Design review: a two-helix minibinder against a putative transmembrane protein from Sandaracinus amylolyticus

The target is a putative transmembrane protein from Sandaracinus amylolyticus; the sequence used may be one domain of it.

Target sequence: MDERAREIVDFWFAPEQERRWFDGGPEFDRLVQSRFGALVDSAIRGELDAWARTPRERLALVILLDQLARNVHRGDARMYAGDRKAQALALDAFDRGLDRELAWIERVFLSMPLMHSEDLAMHERLAAILAALDAECPSDQRAMQAAHAEQGAKYIEVIRRFGRFPHRNAILGRVSTPEEEALVREWAAQGALPIEPKRG

Starting binder sequence: MLTIKELERSLRLASYFLNFIMDRIARAMKGTDDPEDARRYAKQMRKIFGKYLPELLDLMKELRKLKKRERRR

The predicted pose of the binder on its target:
């Protein structure tokens, strides 16, 4: 296993990082940028695509593209630049059963690129994946099951209604409708759940 | 059957989840002068506590039982 991929997985799943699965902030963003910023940019450029060969190296690549890119590039469109690749890596892994070599929580994070998709079909695939994962949820992980269930229910409804995530419109230079502006205000009031990064 | 360490982790994770949700609702309440928003946010808070508090209390009860057994009297 590539040592850099091991470092990413060890970092993300360390007990001291578990709070950051639910809540981030500028201090955590600076830590991630300092330690992994160059690696995030390498992943986006396709320089780490060989990591897709094994399930745990693939997981590390997905975390770089889907999670850490948001910390490194918060407030910039580059925070989403790895999303399409992360979605493809995740889908391929679940379609081929490669996720079965991973711990339950690792499989949850492997699936998160699908939750971040603006494509309704990806959310429909995710619903089936999460139903299977939730049936296997370890007793000590019920809080994570609750968190992604709440986030999944909210996000699929947004995609059904708008076909996109309105909170991304400003960063992506997309013009919001009045209904989308109302959703953005509502989400700011209620907060996004910790699995998806908040608007910068 | 969960160990003491696994139960402590479960409580920690549940705490992180609930604290995050409560913090977001509290920030939303602070950011509005609309009384209907205050009612809506209070309803959301009650819903979240009603949904997740029983599981949290069950975890605390189980942890107390295991710690009592391990201390041996």
């Amino acid at each position: 296993m590539d040592e850099r991929a091991r470092e990413i997985v060890d970092f993300w799943f360390a007990p001291e990082q578990e709070r950051r699965w639910f809540d981030g902030g500028p201090e955590f963003d600076r830590l991630v940028q300092s330690r992994f910023g160059a690696l995030v940019d390498s992943a986006i450029r396709g320089e780490l695509d060989a990591w897709a060969r094994t399930p745990r190296e693939r997981l590390a690549l997905v975390i770089l593209l889907d999670q850490l890119a948001r910390n490194v590039h918060r407030g910039d469109a580059r925070m989403y630049a790895g999303d399409r690749k992360a979605q493809a890596l995740a889908l391929d892994a679940f379609d081929r059963g490669l996720d079965r070599e991973l711990a339950w929580i690792e499989r949850v994070f492997l699936s998160m690129p699908l939750m971040h998709s603006e494509d309704l079909a990806m959310h429909e695939r995710l619903a089936a994946i999460l139903a299977a994962l939730d049936a296997e949820c370890p007793s000590d992980q019920r809080a994570m099951q609750a968190a992604h269930a709440e986030q999944g229910a909210k996000y699929i409804e947004v995609i059904r209604r708008f076909g996109r995530f309105p909170h991304r419109n400003a960063i992506l230079g997309r013009v919001s409708t009045p209904e989308e502006e109302a959703l953005v205000r509502e989400w700011a009031a209620q907060g996004a759940l910790p699995i998806e990064p908040k608007r910068g | 059957m969960l160990t003491i360490k696994e139960l402590e982790r479960s409580l920690r994770l549940a705490s992180y989840f609930l604290n995050f949700i409560m913090d977001r609702i509290a920030r939303a309440m602070k950011g509005t002068d609309d009384p209907e928003d205050a009612r809506r946010y209070a309803k959301q808070m009650r819903k979240i506590f009603g949904k997740y508090l029983p599981e949290l209390l069950d975890l605390m009860k189980e942890l107390r039982k295991l710690k009592k057994r391990e201390r041996r009297r």

Structures and outcomes alike are computed: each change is judged by how confidently a structure prediction model sees the two chains meeting, and nothing here is measured.

The first mutant carries E6S/A14I/Y16L, all on the binder's first helix. In the starting design, E6 sits near target D140, a like charge; A14 only grazes target A143; Y16 lies against target E18, R19 and F22. With E6S/A14I/Y16L, binding is predicted to weaken greatly. The model no longer places the binder with confidence, so the new contacts can't be read, and the three changes can't be told apart. The starting design stays the best design so far.

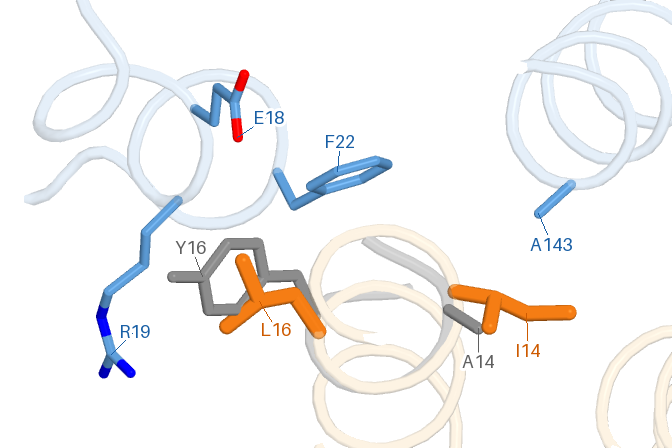
Y16L and A14I in close-up, with the old side chains gray, the new ones orange, and target residues E18, R19, F22 and A143 blue. Dashes in these pictures mark polar contacts in a single prediction; the text goes by what most predictions agree on, which may be fewer bonds.

The next mutant is L2M, in the loop before the first helix. L2 rests against target S139 and D140. L2M in the binder: likely a better binder than the best design so far. M2 touches the same two residues, while binder F20 loses its contact with target L193. The contacts don't explain the gain. L2M is carried forward.

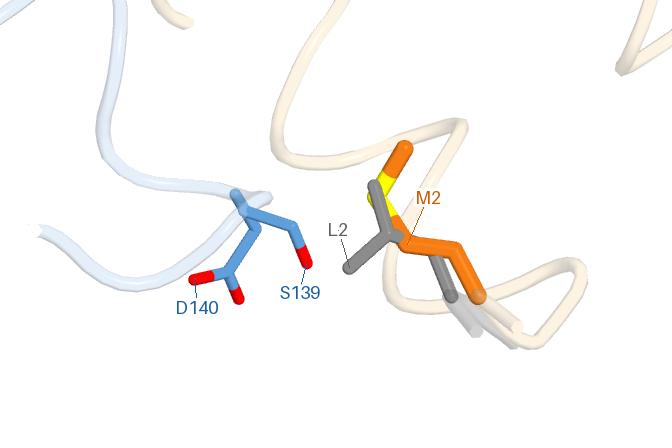
L2M beside target residues S139 and D140.

Now Y16M is tried alone. Y16 still lies against target E18, R19 and F22. The predicted effect of Y16M on binding is strongly detrimental. Again the model finds no placement it trusts, so what M16 would touch is unknown. The likely reason is the loss of the aromatic ring, which a flexible methionine doesn't replace. Y16 stays.

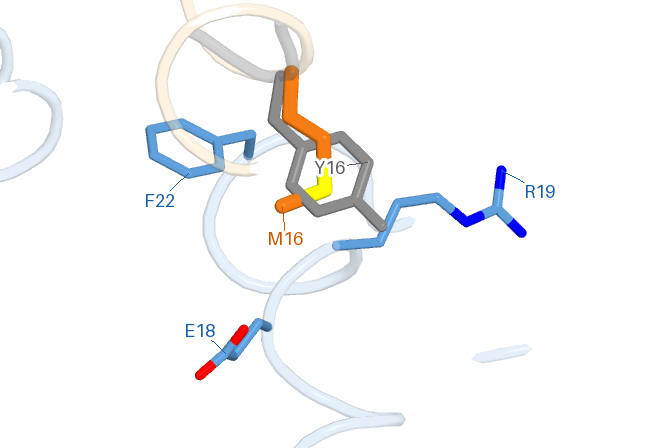
Y16M beside target residues E18, R19 and F22.

R40H moves to the binder's second helix, where R40 forms a salt bridge with target E186. Predicted consequence of R40H: weakened binding. H40 only brushes E186 and Q190, although binder E55 gains contact with target R142. Histidine is smaller than arginine and mostly uncharged at neutral pH, so the lost salt bridge probably matters. R40 is kept.

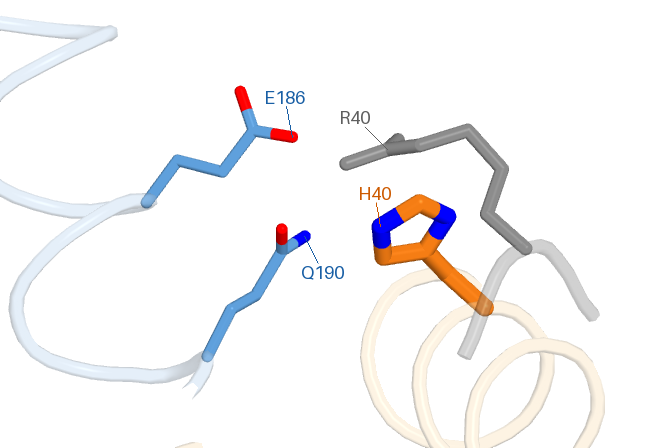
R40H beside target residues E186 and Q190.

S10N/F20S/I21K changes three positions on the first helix together. S10 touches target D140, F20 lies against target F22 and D23, and I21 has no steady contact with the target. Given S10N/F20S/I21K, the mutant is expected to surpass the best design so far in binding the target. The binder shifts on the surface. N10 hydrogen-bonds to the backbone of target S139, R142 and A143, S20 keeps F22, and K21 forms a salt bridge with target E150 while resting on G191. Opposite charges at K21 and E150 plausibly help, but no single change can be credited. All three are carried forward.

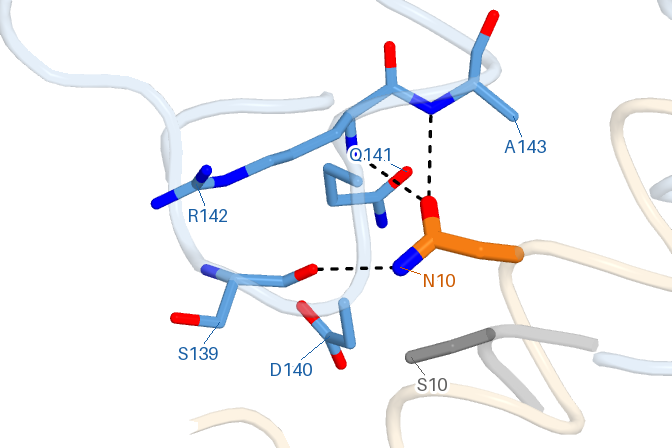
S10N beside target residues S139, D140, Q141, R142 and A143.

R9L/Y16W/K21H follows, also on the first helix. R9 forms salt bridges with target E18 and D140, Y16 covers target E18, R19 and F22, and K21 pairs with target E150. With R9L/Y16W/K21H, binding is predicted to weaken greatly. The model loses its confident placement, so the new contacts are unknown. Leucine can't form R9's salt bridges, which may contribute, but the changes aren't separated. None is kept.

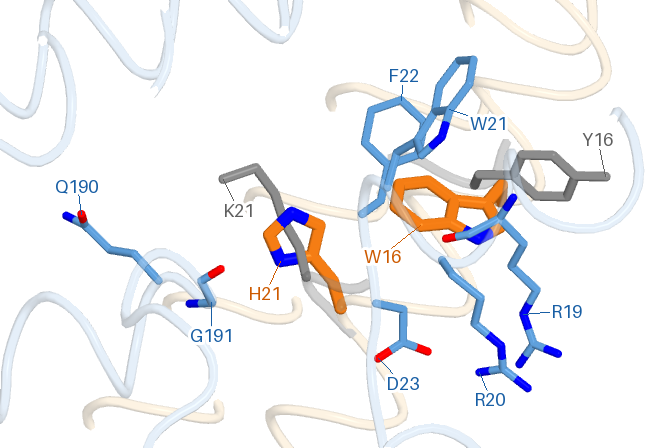
Y16W and K21H, with the mutant laid onto the earlier design's pose, near target residues R19, R20, W21, F22, D23, Q190 and G191.

A28G sits near the end of the first helix, where A28 makes only slight contact with target A188. A28G in the binder: likely a poorer binder than the best design so far. G28 has no steady contact, and neighboring I25 loses its hold on target A189. Glycine has no side chain and makes a helix more flexible, which may loosen this end. A28 stays.

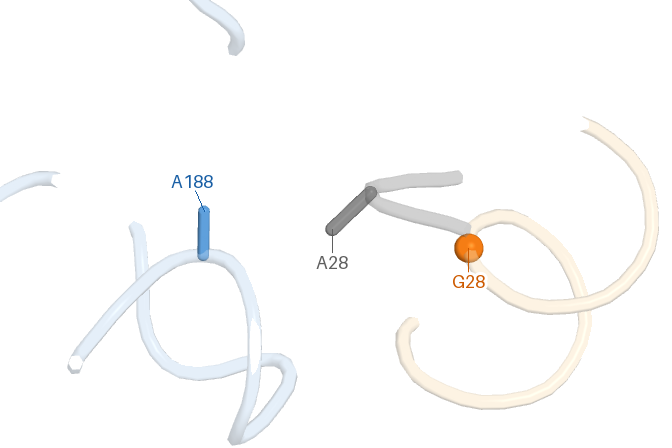
A28G beside target residue A188.

Y16M returns, now in the background that carries N10, S20 and K21. Y16 touches the same target residues as before: E18, R19 and F22. The predicted effect of Y16M on binding is detrimental. This time the placement holds, and M16 reaches all three residues. Binder R12 even gains a salt bridge with target E18, while L13 loses contact with it. Since the contacts at position 16 survive, the missing aromatic ring is again the likeliest reason. Y16 is kept.

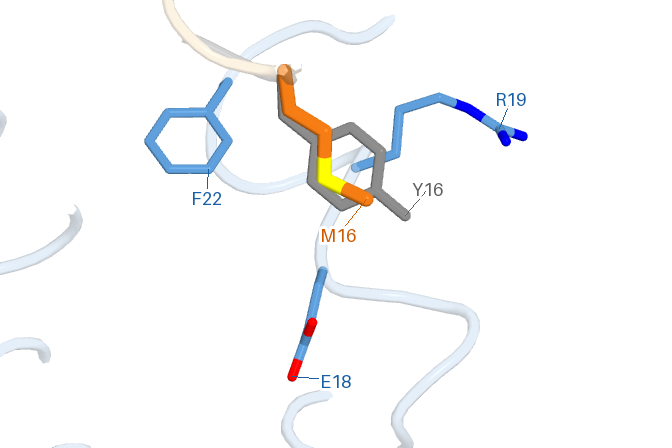
Y16M beside target residues E18, R19 and F22.

Q44G is on the second helix, where Q44 lies against target A189. Predicted consequence of Q44G: strengthened binding. G44 itself hardly meets A189, but binder R40 now touches A189, Y41 touches target A188, and R27 forms a salt bridge with target D23. Removing a side chain here may give its neighbors room to settle closer. Q44G is carried forward.

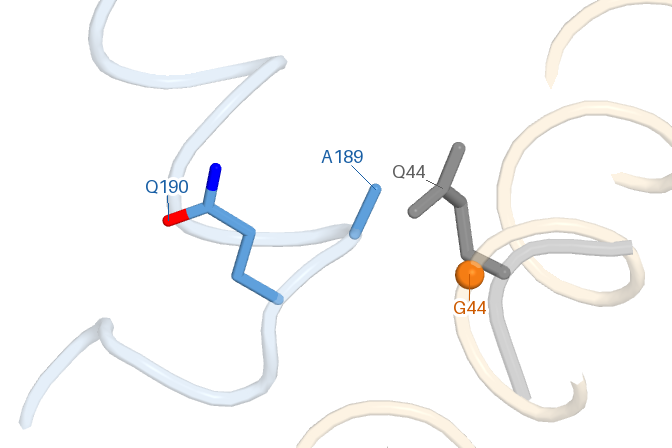
Q44G beside target residues A189 and Q190.

S20I puts a larger, greasy side chain back at position 20, where S20 touches target F22 and D23. Given S20I, the mutant is expected to fall short of the best design so far in binding the target. I20 keeps D23 but loses F22, and binder L13 and Y16 lose F22 too; L13 and F17 gain target M144. The extra bulk probably disturbs the fit around F22. S20 stays.

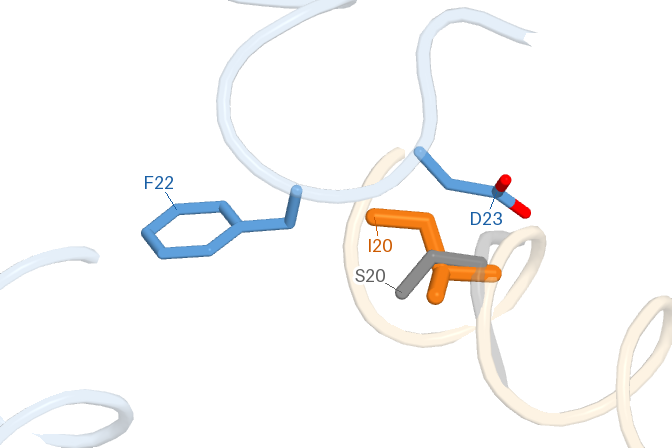
S20I beside target residues F22 and D23.

F17L/R24F/I48P spans both helices. F17 lies against target F22, A147 and E150; R24 hydrogen-bonds to the backbone of target F22 and rests on G191; I48 touches target Q190. With F17L/R24F/I48P, binding is predicted to weaken greatly. L17 keeps only F22. F24 gives up the hydrogen bond but reaches A188 and L193 as well as G191. P48 still touches Q190. Proline tends to disrupt helices, a possible factor, but the blame can't be divided. None is kept.

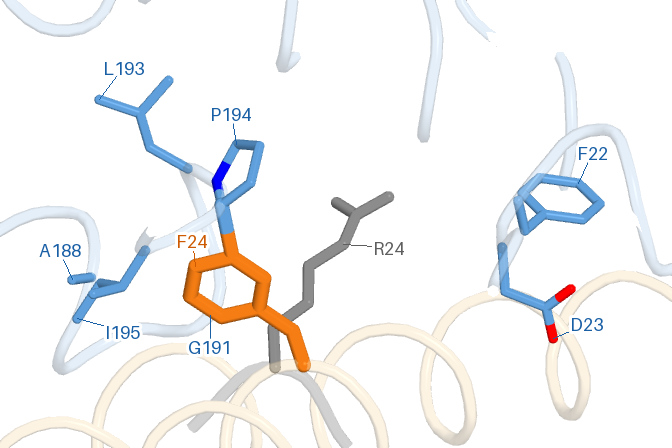
R24F near target residues F22, D23, A188, G191, L193, P194 and I195.

L13F enlarges a first-helix side chain that touches target E18 and F22. L13F in the binder: likely on par with the best design so far. F13 keeps both contacts and adds target W21, while K21 loses its salt bridge with target E150. The aromatic gain and the lost charge pair may offset each other. L13 stays.

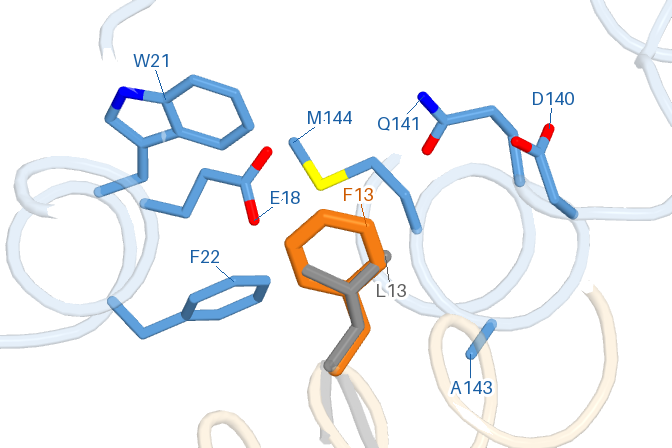
L13F near target residues E18, W21, F22, D140, Q141, A143 and M144.

R40H is tried again in the shifted pose, where R40 sits near the like-charged target R185 and touches A189. The predicted effect of R40H on binding is neutral. H40 hydrogen-bonds to the backbone of R185 and keeps A189, and binder D37 gains a salt bridge with R185, but R27 loses its own with target D23. With no E186 salt bridge left to lose, the change probably costs less here. R40 stays.

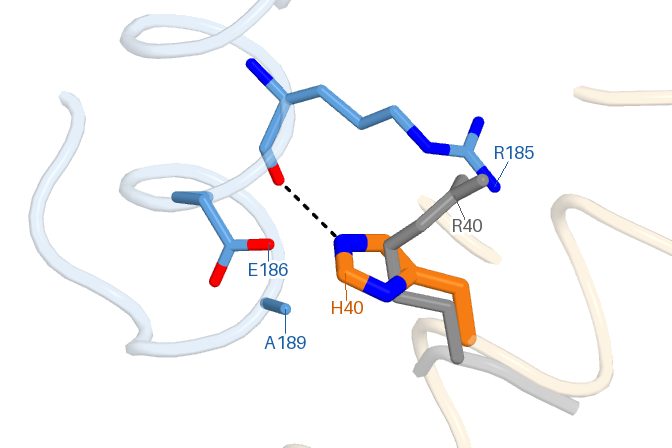
R40H beside target residues R185, E186 and A189.

N19E concerns a first-helix residue with no steady target contact. Predicted consequence of N19E: preserved binding. E19 forms a salt bridge with target R19, a natural match of opposite charges, yet K21 loses its salt bridge with target E150, which may cancel the benefit. N19 stays.

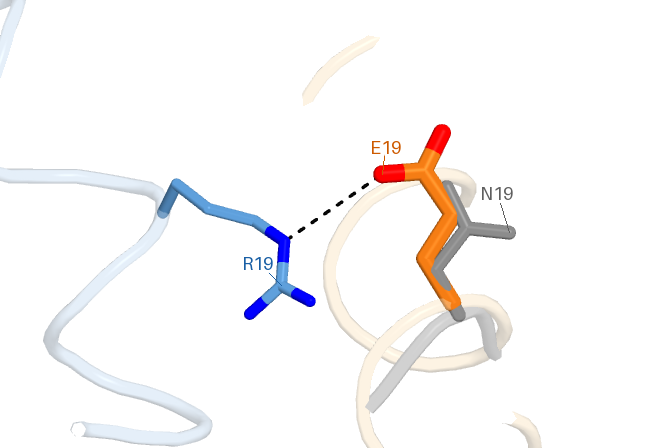
N19E beside target residue R19.

I48Y changes the second-helix residue that touches target Q190. Given I48Y, the mutant is expected to fall far short of the best design so far in binding the target. Y48 keeps Q190 and adds hydrogen bonds to E150 and to the backbone of Q190. Meanwhile N10 loses target A143, and F17 and K21 lose E150. Tyrosine's greater size may upset the fit between helices and target. I48 stays.

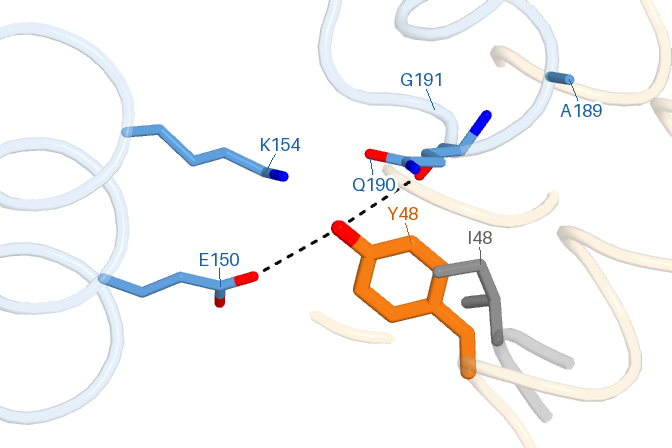
I48Y near target residues E150, K154, A189, Q190 and G191.

The overall best is the design carrying L2M, S10N, F20S, I21K and Q44G, predicted to bind far better than the start.

Final binder sequence: MMTIKELERNLRLASYFLNSKMDRIARAMKGTDDPEDARRYAKGMRKIFGKYLPELLDLMKELRKLKKRERRR

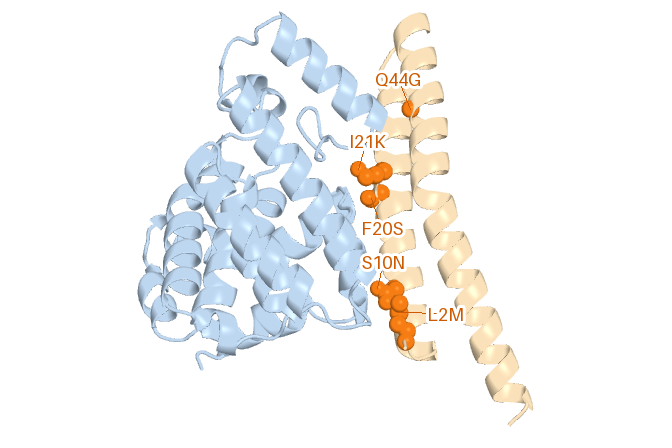
The whole final complex, with the target pale blue, the binder pale orange, and the side chains that differ from the start shown as orange spheres.

For this target, the predictions favor an aromatic tyrosine at 16, against E18, R19 and F22: methionine fails there twice on its own, while tryptophan was tried only alongside other changes. They favor a small residue at 20, near F22 and D23, and either leucine or phenylalanine at 13. Polar N10 and positive K21 suit their surroundings of exposed backbone and E150, though they arrived together with F20S, and the K21 salt bridge can vanish without a predicted loss. R9, facing E18 and D140, looks worth keeping, but its role was never isolated. On the second helix, the predictions favor glycine at 44 and isoleucine at 48, where tyrosine is costly despite its new hydrogen bonds. Position 40 depends on the pose: arginine matters when it meets E186, much less when it sits by R185. Avoid trimming A28 to glycine, and don't count a new contact as a gain until the contacts lost elsewhere have been checked.